The starting design is a nanobody that lies along the C-terminal strands of an MBL fold metallo-hydrolase, touching them with CDR2, CDR3 and nearby framework.

Target: MKITWFGGTTVRVHLGGMILVVDAAGAPTGIDQAELLSGADRSVSLSSPDPSLSVIDPTGWRPRRVRRAIDENEREEPVELFLIGDGSLLIEAVGEPPLVLLCGPPPRFGRWADDSVLVMFGAGEEMAASATLLLDIARPRLIVLAAPESEVDPAISAIAEHLGGAGLVALETGLALEV

Starting nanobody: EVQLLESGGGLVQAGDSLRLSCAASGRTFSDYDMGWFRQAPGKEREFVAAINWDGSIKYYADSVKGRFTISRDNAKNTVYLQMNSLKPEDTAIYYCAAELASPFQRFSRRGDYQYWGQGTQVTVSS

Predicted starting complex, target first:
Amino acid sequence: MKITWFGGTTVRVHLGGMILVVDAAGAPTGIDQAELLSGADRSVSLSSPDPSLSVIDPTGWRPRRVRRAIDENEREEPVELFLIGDGSLLIEAVGEPPLVLLCGPPPRFGRWADDSVLVMFGAGEEMAASATLLLDIARPRLIVLAAPESEVDPAISAIAEHLGGAGLVALETGLALEV
Amino acid sequence: EVQLLESGGGLVQAGDSLRLSCAASGRTFSDYDMGWFRQAPGKEREFVAAINWDGSIKYYADSVKGRFTISRDNAKNTVYLQMNSLKPEDTAIYYCAAELASPFQRFSRRGDYQYWGQGTQVTVSS
Repeated sequence: MKITWFGGTTVRVHLGGMILVVDAAGAPTGIDQAELLSGADRSVSLSSPDPSLSVIDPTGWRPRRVRRAIDENEREEPVELFLIGDGSLLIEAVGEPPLVLLCGPPPRFGRWADDSVLVMFGAGEEMAASATLLLDIARPRLIVLAAPESEVDPAISAIAEHLGGAGLVALETGLALEV
Repeated sequence: EVQLLESGGGLVQAGDSLRLSCAASGRTFSDYDMGWFRQAPGKEREFVAAINWDGSIKYYADSVKGRFTISRDNAKNTVYLQMNSLKPEDTAIYYCAAELASPFQRFSRRGDYQYWGQGTQVTVSS
């Protein structure tokens, strides 16, 4: 998967052969909307979510089973989107780790979170508190801090001792993370 | 101490592809995060791409995403930059860089990279 952060909660995700843009309308001033949305297959808003998106309890959720039969050449929904908690998004594609865009306190997760990539936004103290709570119950593959450097630096100091085997990465605007 | 040697640069036309290689010697290559940087004449050195020690995490500058691919082969102590759909603005000296891996990774154009190669010239004509 590829993740590009544009500031705030605005991200462009290439996952499952599709391009998803999150919070395009809320992008920081100076972001070219046409370029941001270029080639996008879907656009979603976390603040005004599409009512057709499923709201799920992430503690009970299970990743889709990969079909490996030769007669299974394609899937109807290469990427599925689920609303979790208040304003957070779970994104699934077969063959990719689960992707969480976490915009508030972490909900309780199932065991699937141990393989997940979690993107956190907002103030460094809130990200550190959320990551610490999360790391008590799950060990994600990667925690991604999508925030300004002034918020990231104090968050790293608070999170690093709790990581265990989880990775920790800070984004810069305009860089593409590939996992 | 790690020593880095870039190769694969040259003169190509716009739309062509090139593959840069960076051979590492000295210390255990799998302990290092690796990066590619470039510097055009009269400009500051800029970040191109980075890859962590086991290749599970990659970063790309926005200007090269979708066109360039970073990879590594830890058995051969080599990092690669596959450059597709080259443009005249990709003309630069390309540098390989290494930094001791850590649980936290910060990718920036000024980097905390400790070891640098001598660079290889890439020239893209229109």

Numbering is sequential along each chain, not an antibody scheme. Binder Lys58, Tyr60 and Asp62 make backbone hydrogen bonds with target Glu178, Ala176 and Gly174, while CDR3 pairs with target Leu168 and Ala170. Every structure and effect on binding here is computed rather than measured. All mutations are in the binder, each trial building on the best design so far.

## Trial 1: K58N+R106H

Q: Lys58 touches target Glu178, and Arg106 forms salt bridges with target Glu149 and Asp153. What does K58N+R106H do?

A: Predicted binding is reduced. Asn58 keeps the backbone bond, but His106 loses both salt bridges, probably the costlier change.

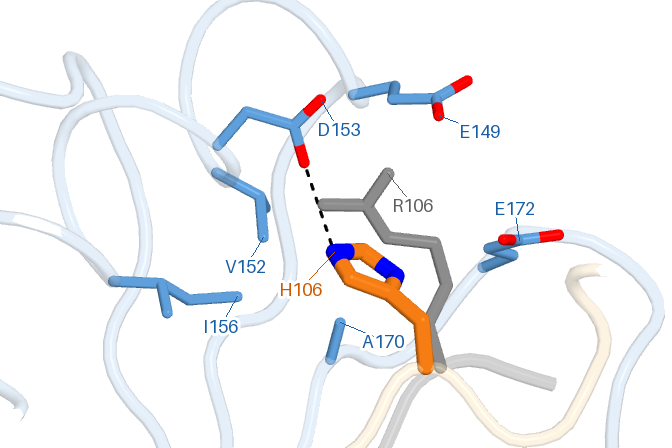
R106H near target Glu149 and Asp153, with the old side chain gray, the new orange and target residues blue. Throughout, dashed lines are the polar contacts of just the one model drawn; the text follows the consensus of the predictions, so the two can differ.

## Trial 2: P103G

Q: Pro103 shares a backbone hydrogen bond with target Leu168. How does P103G fare?

A: It is predicted to improve binding and is kept. The bond survives, and binder Ser108 and Arg109 now engage target Glu172 and Glu149, although binder Tyr60 loses target Glu178. Glycine's flexibility may let CDR3 settle better.

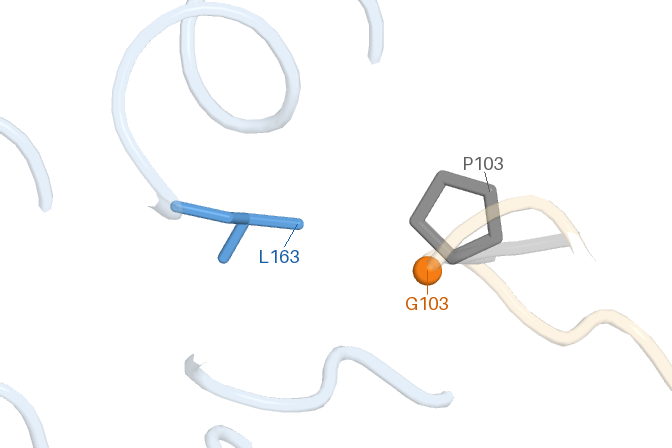
P103G beside target Leu163.

## Trial 3: G103R+F104N+S108D

Q: Gly103 bonds to target Leu168, Phe104 rests against target Ile156, Leu168 and Ala170, and Ser108 hydrogen-bonds to target Glu172. What about G103R+F104N+S108D?

A: Predicted binding is greatly reduced. Arg103 and Asn104 make no lasting contact, and Asp108 sits by the like-charged target Glu172. Lost packing and repulsion may both contribute.

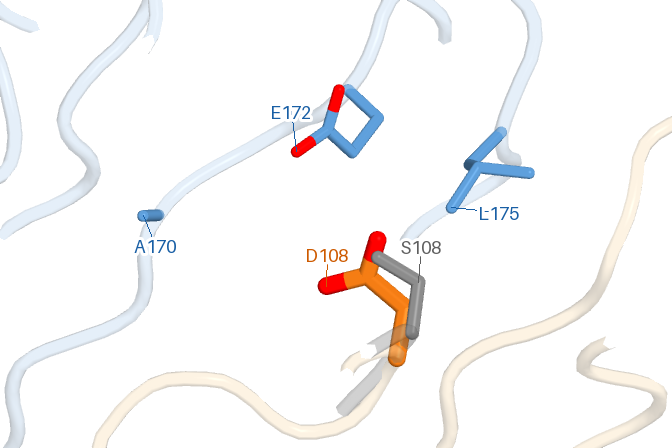
S108D with target Ala170, Glu172 and Leu175.

## Trial 4: L100R+Q105M+S108A

Q: Leu100 has no stable contact, Gln105 pairs with target Leu168 and Ala170, and Ser108 bonds to target Glu172. What follows from L100R+Q105M+S108A?

A: The design is more likely to bind, by the model, and all three carry forward. Met105 keeps the backbone bonds and may suit the adjoining hydrophobic target Val169 better, while Ala108 gives up its hydrogen bond. No single mutation can be credited.

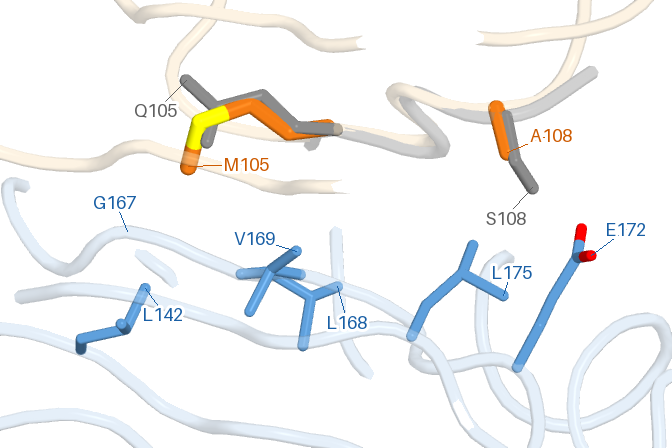
Q105M and S108A near target Val169, Glu172 and Leu175.

## Trial 5: G103L+R109Y

Q: Gly103 pairs with target Leu168, and Arg109 bridges to target Glu149 and Asp153. What does G103L+R109Y change?

A: It is predicted to impair binding severely. Leu103 keeps the backbone bond and reaches target Leu163, but Tyr109 only grazes target Glu172. The lost salt bridges are the likelier cause.

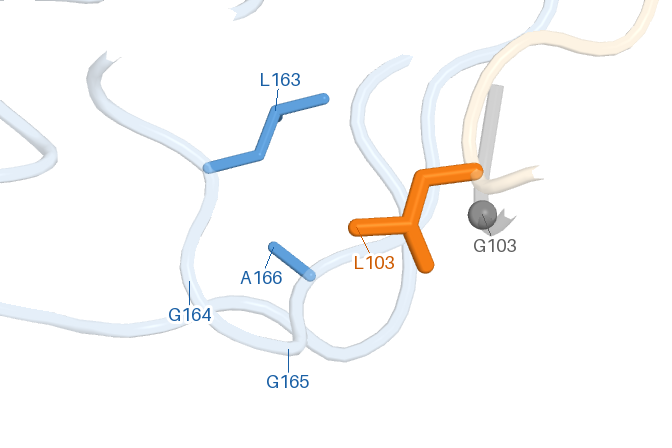
G103L beside target Leu163 through Ala166.

## Trial 6: F107L+R110E

Q: Phe107 leans on target Val169, while Arg110 has no consistent partner. How does F107L+R110E do?

A: Predicted binding is reduced. Neither new residue holds a contact. Lost packing could be responsible, as could negative charge added to a loop facing acidic residues.

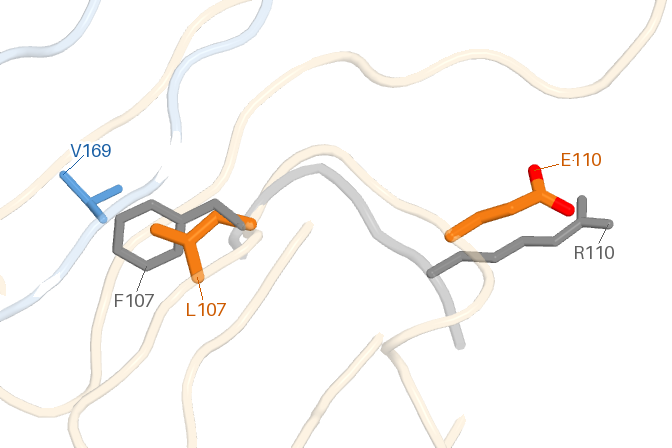
F107L and R110E with target Val169.

## Trial 7: F107L

Q: What does F107L do alone, given Phe107's contact with target Val169?

A: This design is also less likely to bind, by the model. Leu107 does touch target Val169 here, suggesting that the larger aromatic ring fills the space or supports the loop better.

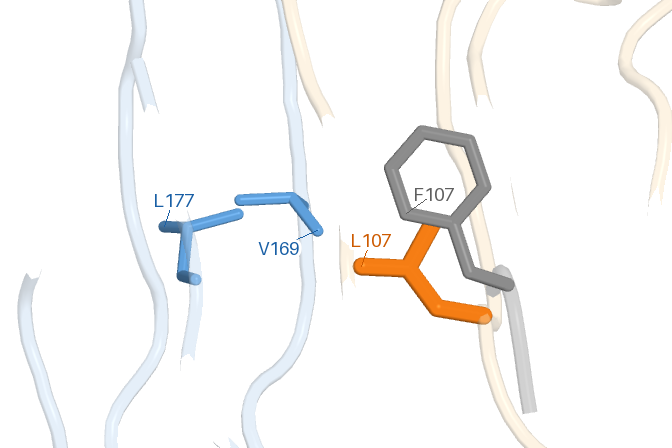
F107L near target Val169 and Leu177.

## Trial 8: G103D

Q: Gly103 meets target Leu168 through its backbone. What happens with G103D?

A: Predicted binding is essentially unchanged, so glycine stays. Asp103 makes the same backbone bond, which may matter more than its side chain.

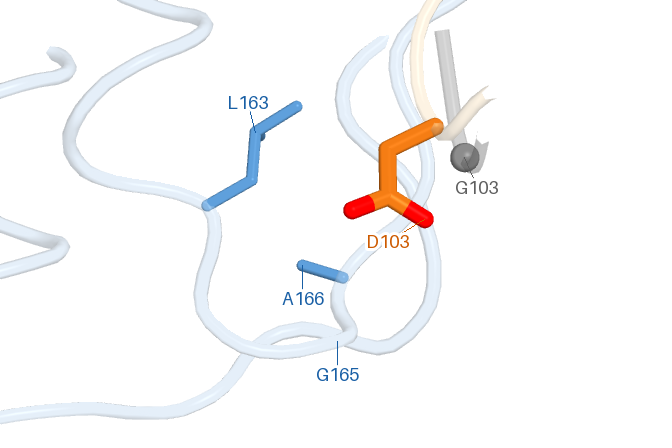
G103D near target Leu163, Gly165 and Ala166.

## Trial 9: F104Y

Q: Phe104 nestles against target Ile156 and Leu168. What comes of adding a hydroxyl with F104Y?

A: It is predicted to impair binding. Tyr104 keeps both contacts and adds target Ala160, but its polar tip probably suits this hydrophobic patch poorly.

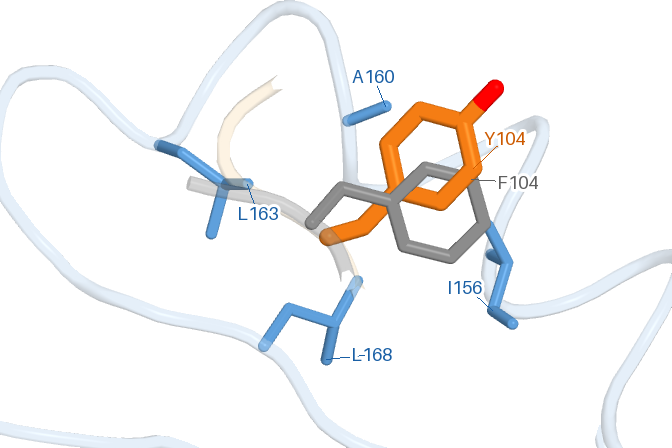
F104Y among target Ile156, Ala160, Leu163 and Leu168.

## Trial 10: E99K

Q: Glu99 makes no persistent contact with the target. Does reversing its charge with E99K matter?

A: Predicted binding is improved, and Lys99 is kept. It has no direct partner either, but binder Phe104 regains target Ala170, binder Arg106 regains target Glu149, and binder Met105 reaches target Gly167. The effect may come through loop shape or overall charge.

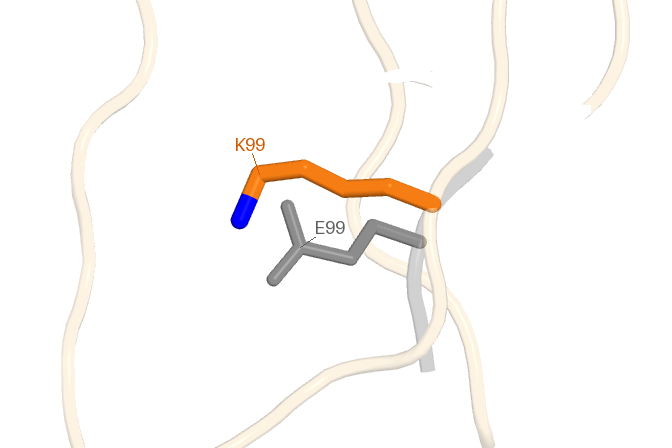
E99K, with no target residue close enough to draw.

## Trial 11: S56P+I57V

Q: In CDR2, Ser56 brushes target Glu178 and Val179, and Ile57 sits against target Leu142. How does S56P+I57V fare?

A: The model makes this design less likely to bind. Pro56 stays peripheral, and the shorter Val57 loses target Leu142. That gap or proline's rigidity could explain it.

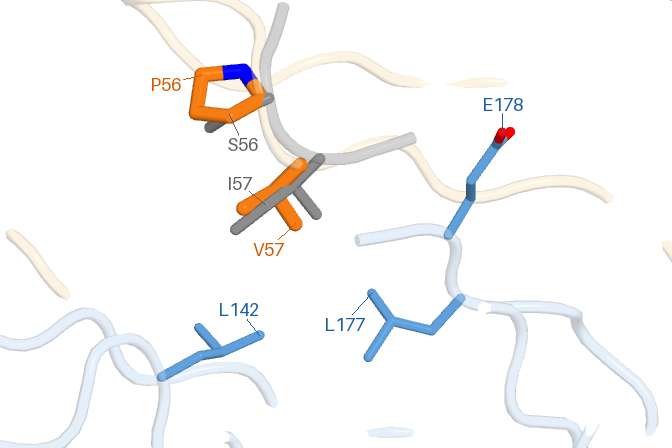
S56P and I57V near target Leu142, Leu177 and Glu178.

## Trial 12: F104Q

Q: Phe104 now covers target Ile156, Leu168 and Ala170. What does F104Q do?

A: Predicted binding is sharply reduced. Gln104 holds none of those contacts, and binder Gly103 loses its backbone bond. The ring appears to anchor this stretch of CDR3.

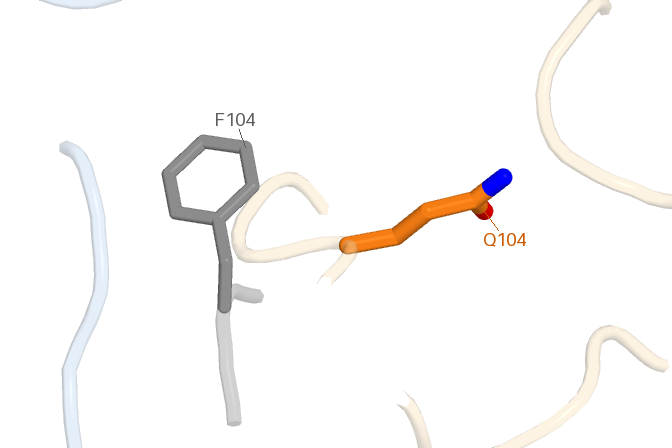
F104Q, with the old binder laid onto the new pose and no target residue close enough to draw.

## Trial 13: F104W+R106P

Q: Phe104 occupies that same patch, and Arg106 pairs with target Glu149 and Asp153. What about F104W+R106P?

A: The pair is predicted to impair binding. Trp104 preserves the packing, but Pro106 loses both salt bridges, and binder Met105 loses its bond to target Ala170. Proline is the likelier culprit, though it is not tested alone.

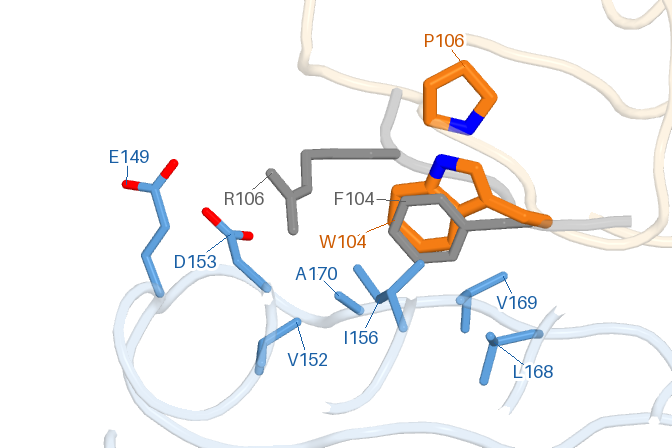
F104W and R106P near target Glu149, Asp153, Ile156 and Leu168.

## Trial 14: G103L

Q: Gly103 still bonds to target Leu168. What does G103L do by itself?

A: Predicted binding is about the same, and glycine remains. Leu103 keeps the bond and adds contacts with target Leu163 and Gly165, to no evident benefit. This points to R109Y as the problem in trial 5, although the background now includes Lys99.

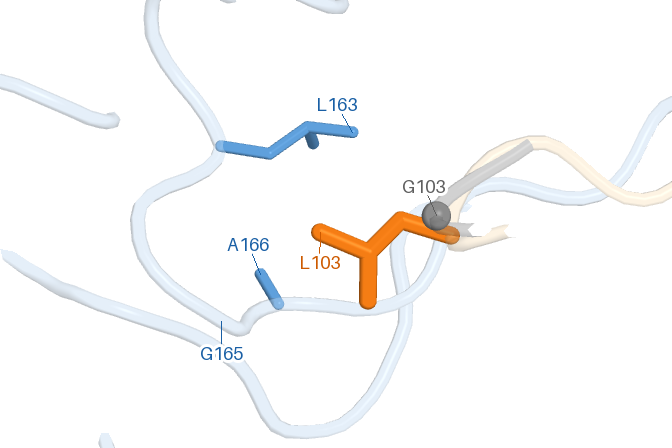
G103L with target Leu163, Gly165 and Ala166.

## Trial 15: D33N+W53H

Q: Neither Asp33 in CDR1 nor Trp53 in CDR2 reliably touches the target. What is the effect of D33N+W53H?

A: Predicted binding is improved, and both are kept. Neither new residue gains a stable contact, so the contacts do not explain the result.

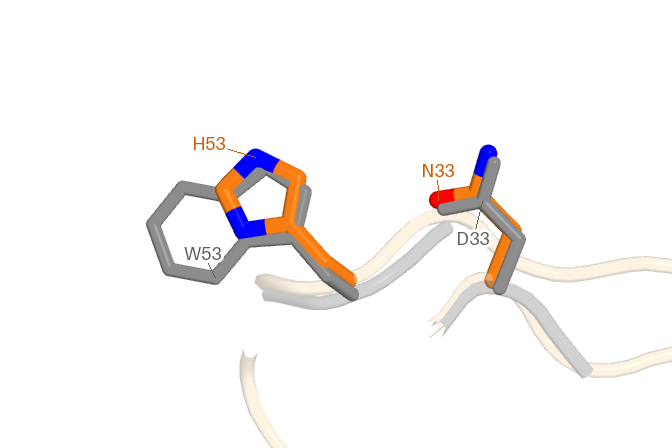
D33N and W53H, with no target residue close enough to draw.

## What this target wants

The best design overall carries D33N+W53H+E99K+L100R+P103G+Q105M+S108A. By the model, it is far more likely to bind than the starting nanobody, and its interface is predicted with confidence.

Final nanobody: EVQLLESGGGLVQAGDSLRLSCAASGRTFSDYNMGWFRQAPGKEREFVAAINHDGSIKYYADSVKGRFTISRDNAKNTVYLQMNSLKPEDTAIYYCAAKRASGFMRFARRGDYQYWGQGTQVTVSS

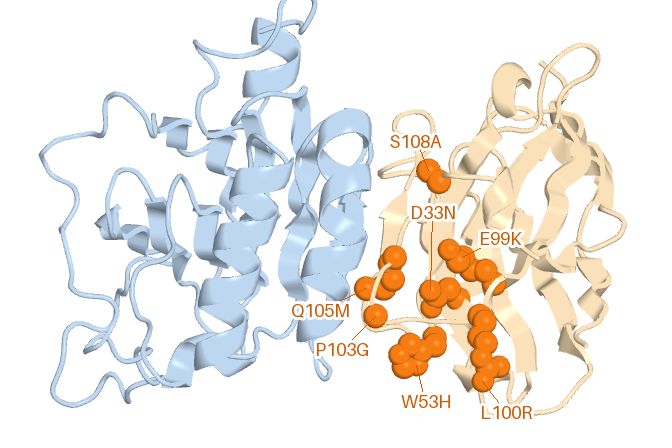
The final complex, with the target pale blue, the binder pale orange and mutated side chains as orange spheres.

The predictions favor backbone pairing in two places: binder positions 58 and 60 with target Glu178 and Ala176, and positions 103 and 105 with target Leu168 and Ala170. Position 103 is tolerant, with glycine, aspartate and leucine faring alike.

Hydrophobic side chains surround those bonds. Binder Phe104 covers target Ile156 and Leu168, binder Met105 and Phe107 meet target Val169, and binder Phe47, Ile57 and Tyr59 extend the packing. Binder Arg106 and Arg109 supply positive charge for the target helix bearing Glu149 and Asp153. Residues without direct contact count too, with lysine favored over glutamate at binder position 99.

The predictions argue against polar groups at binder position 104 and leucine at 107. Less certainly, since these mutations come only in combinations, they also disfavor shortening Ile57, replacing either bridging arginine, or placing an acid beside target Glu172.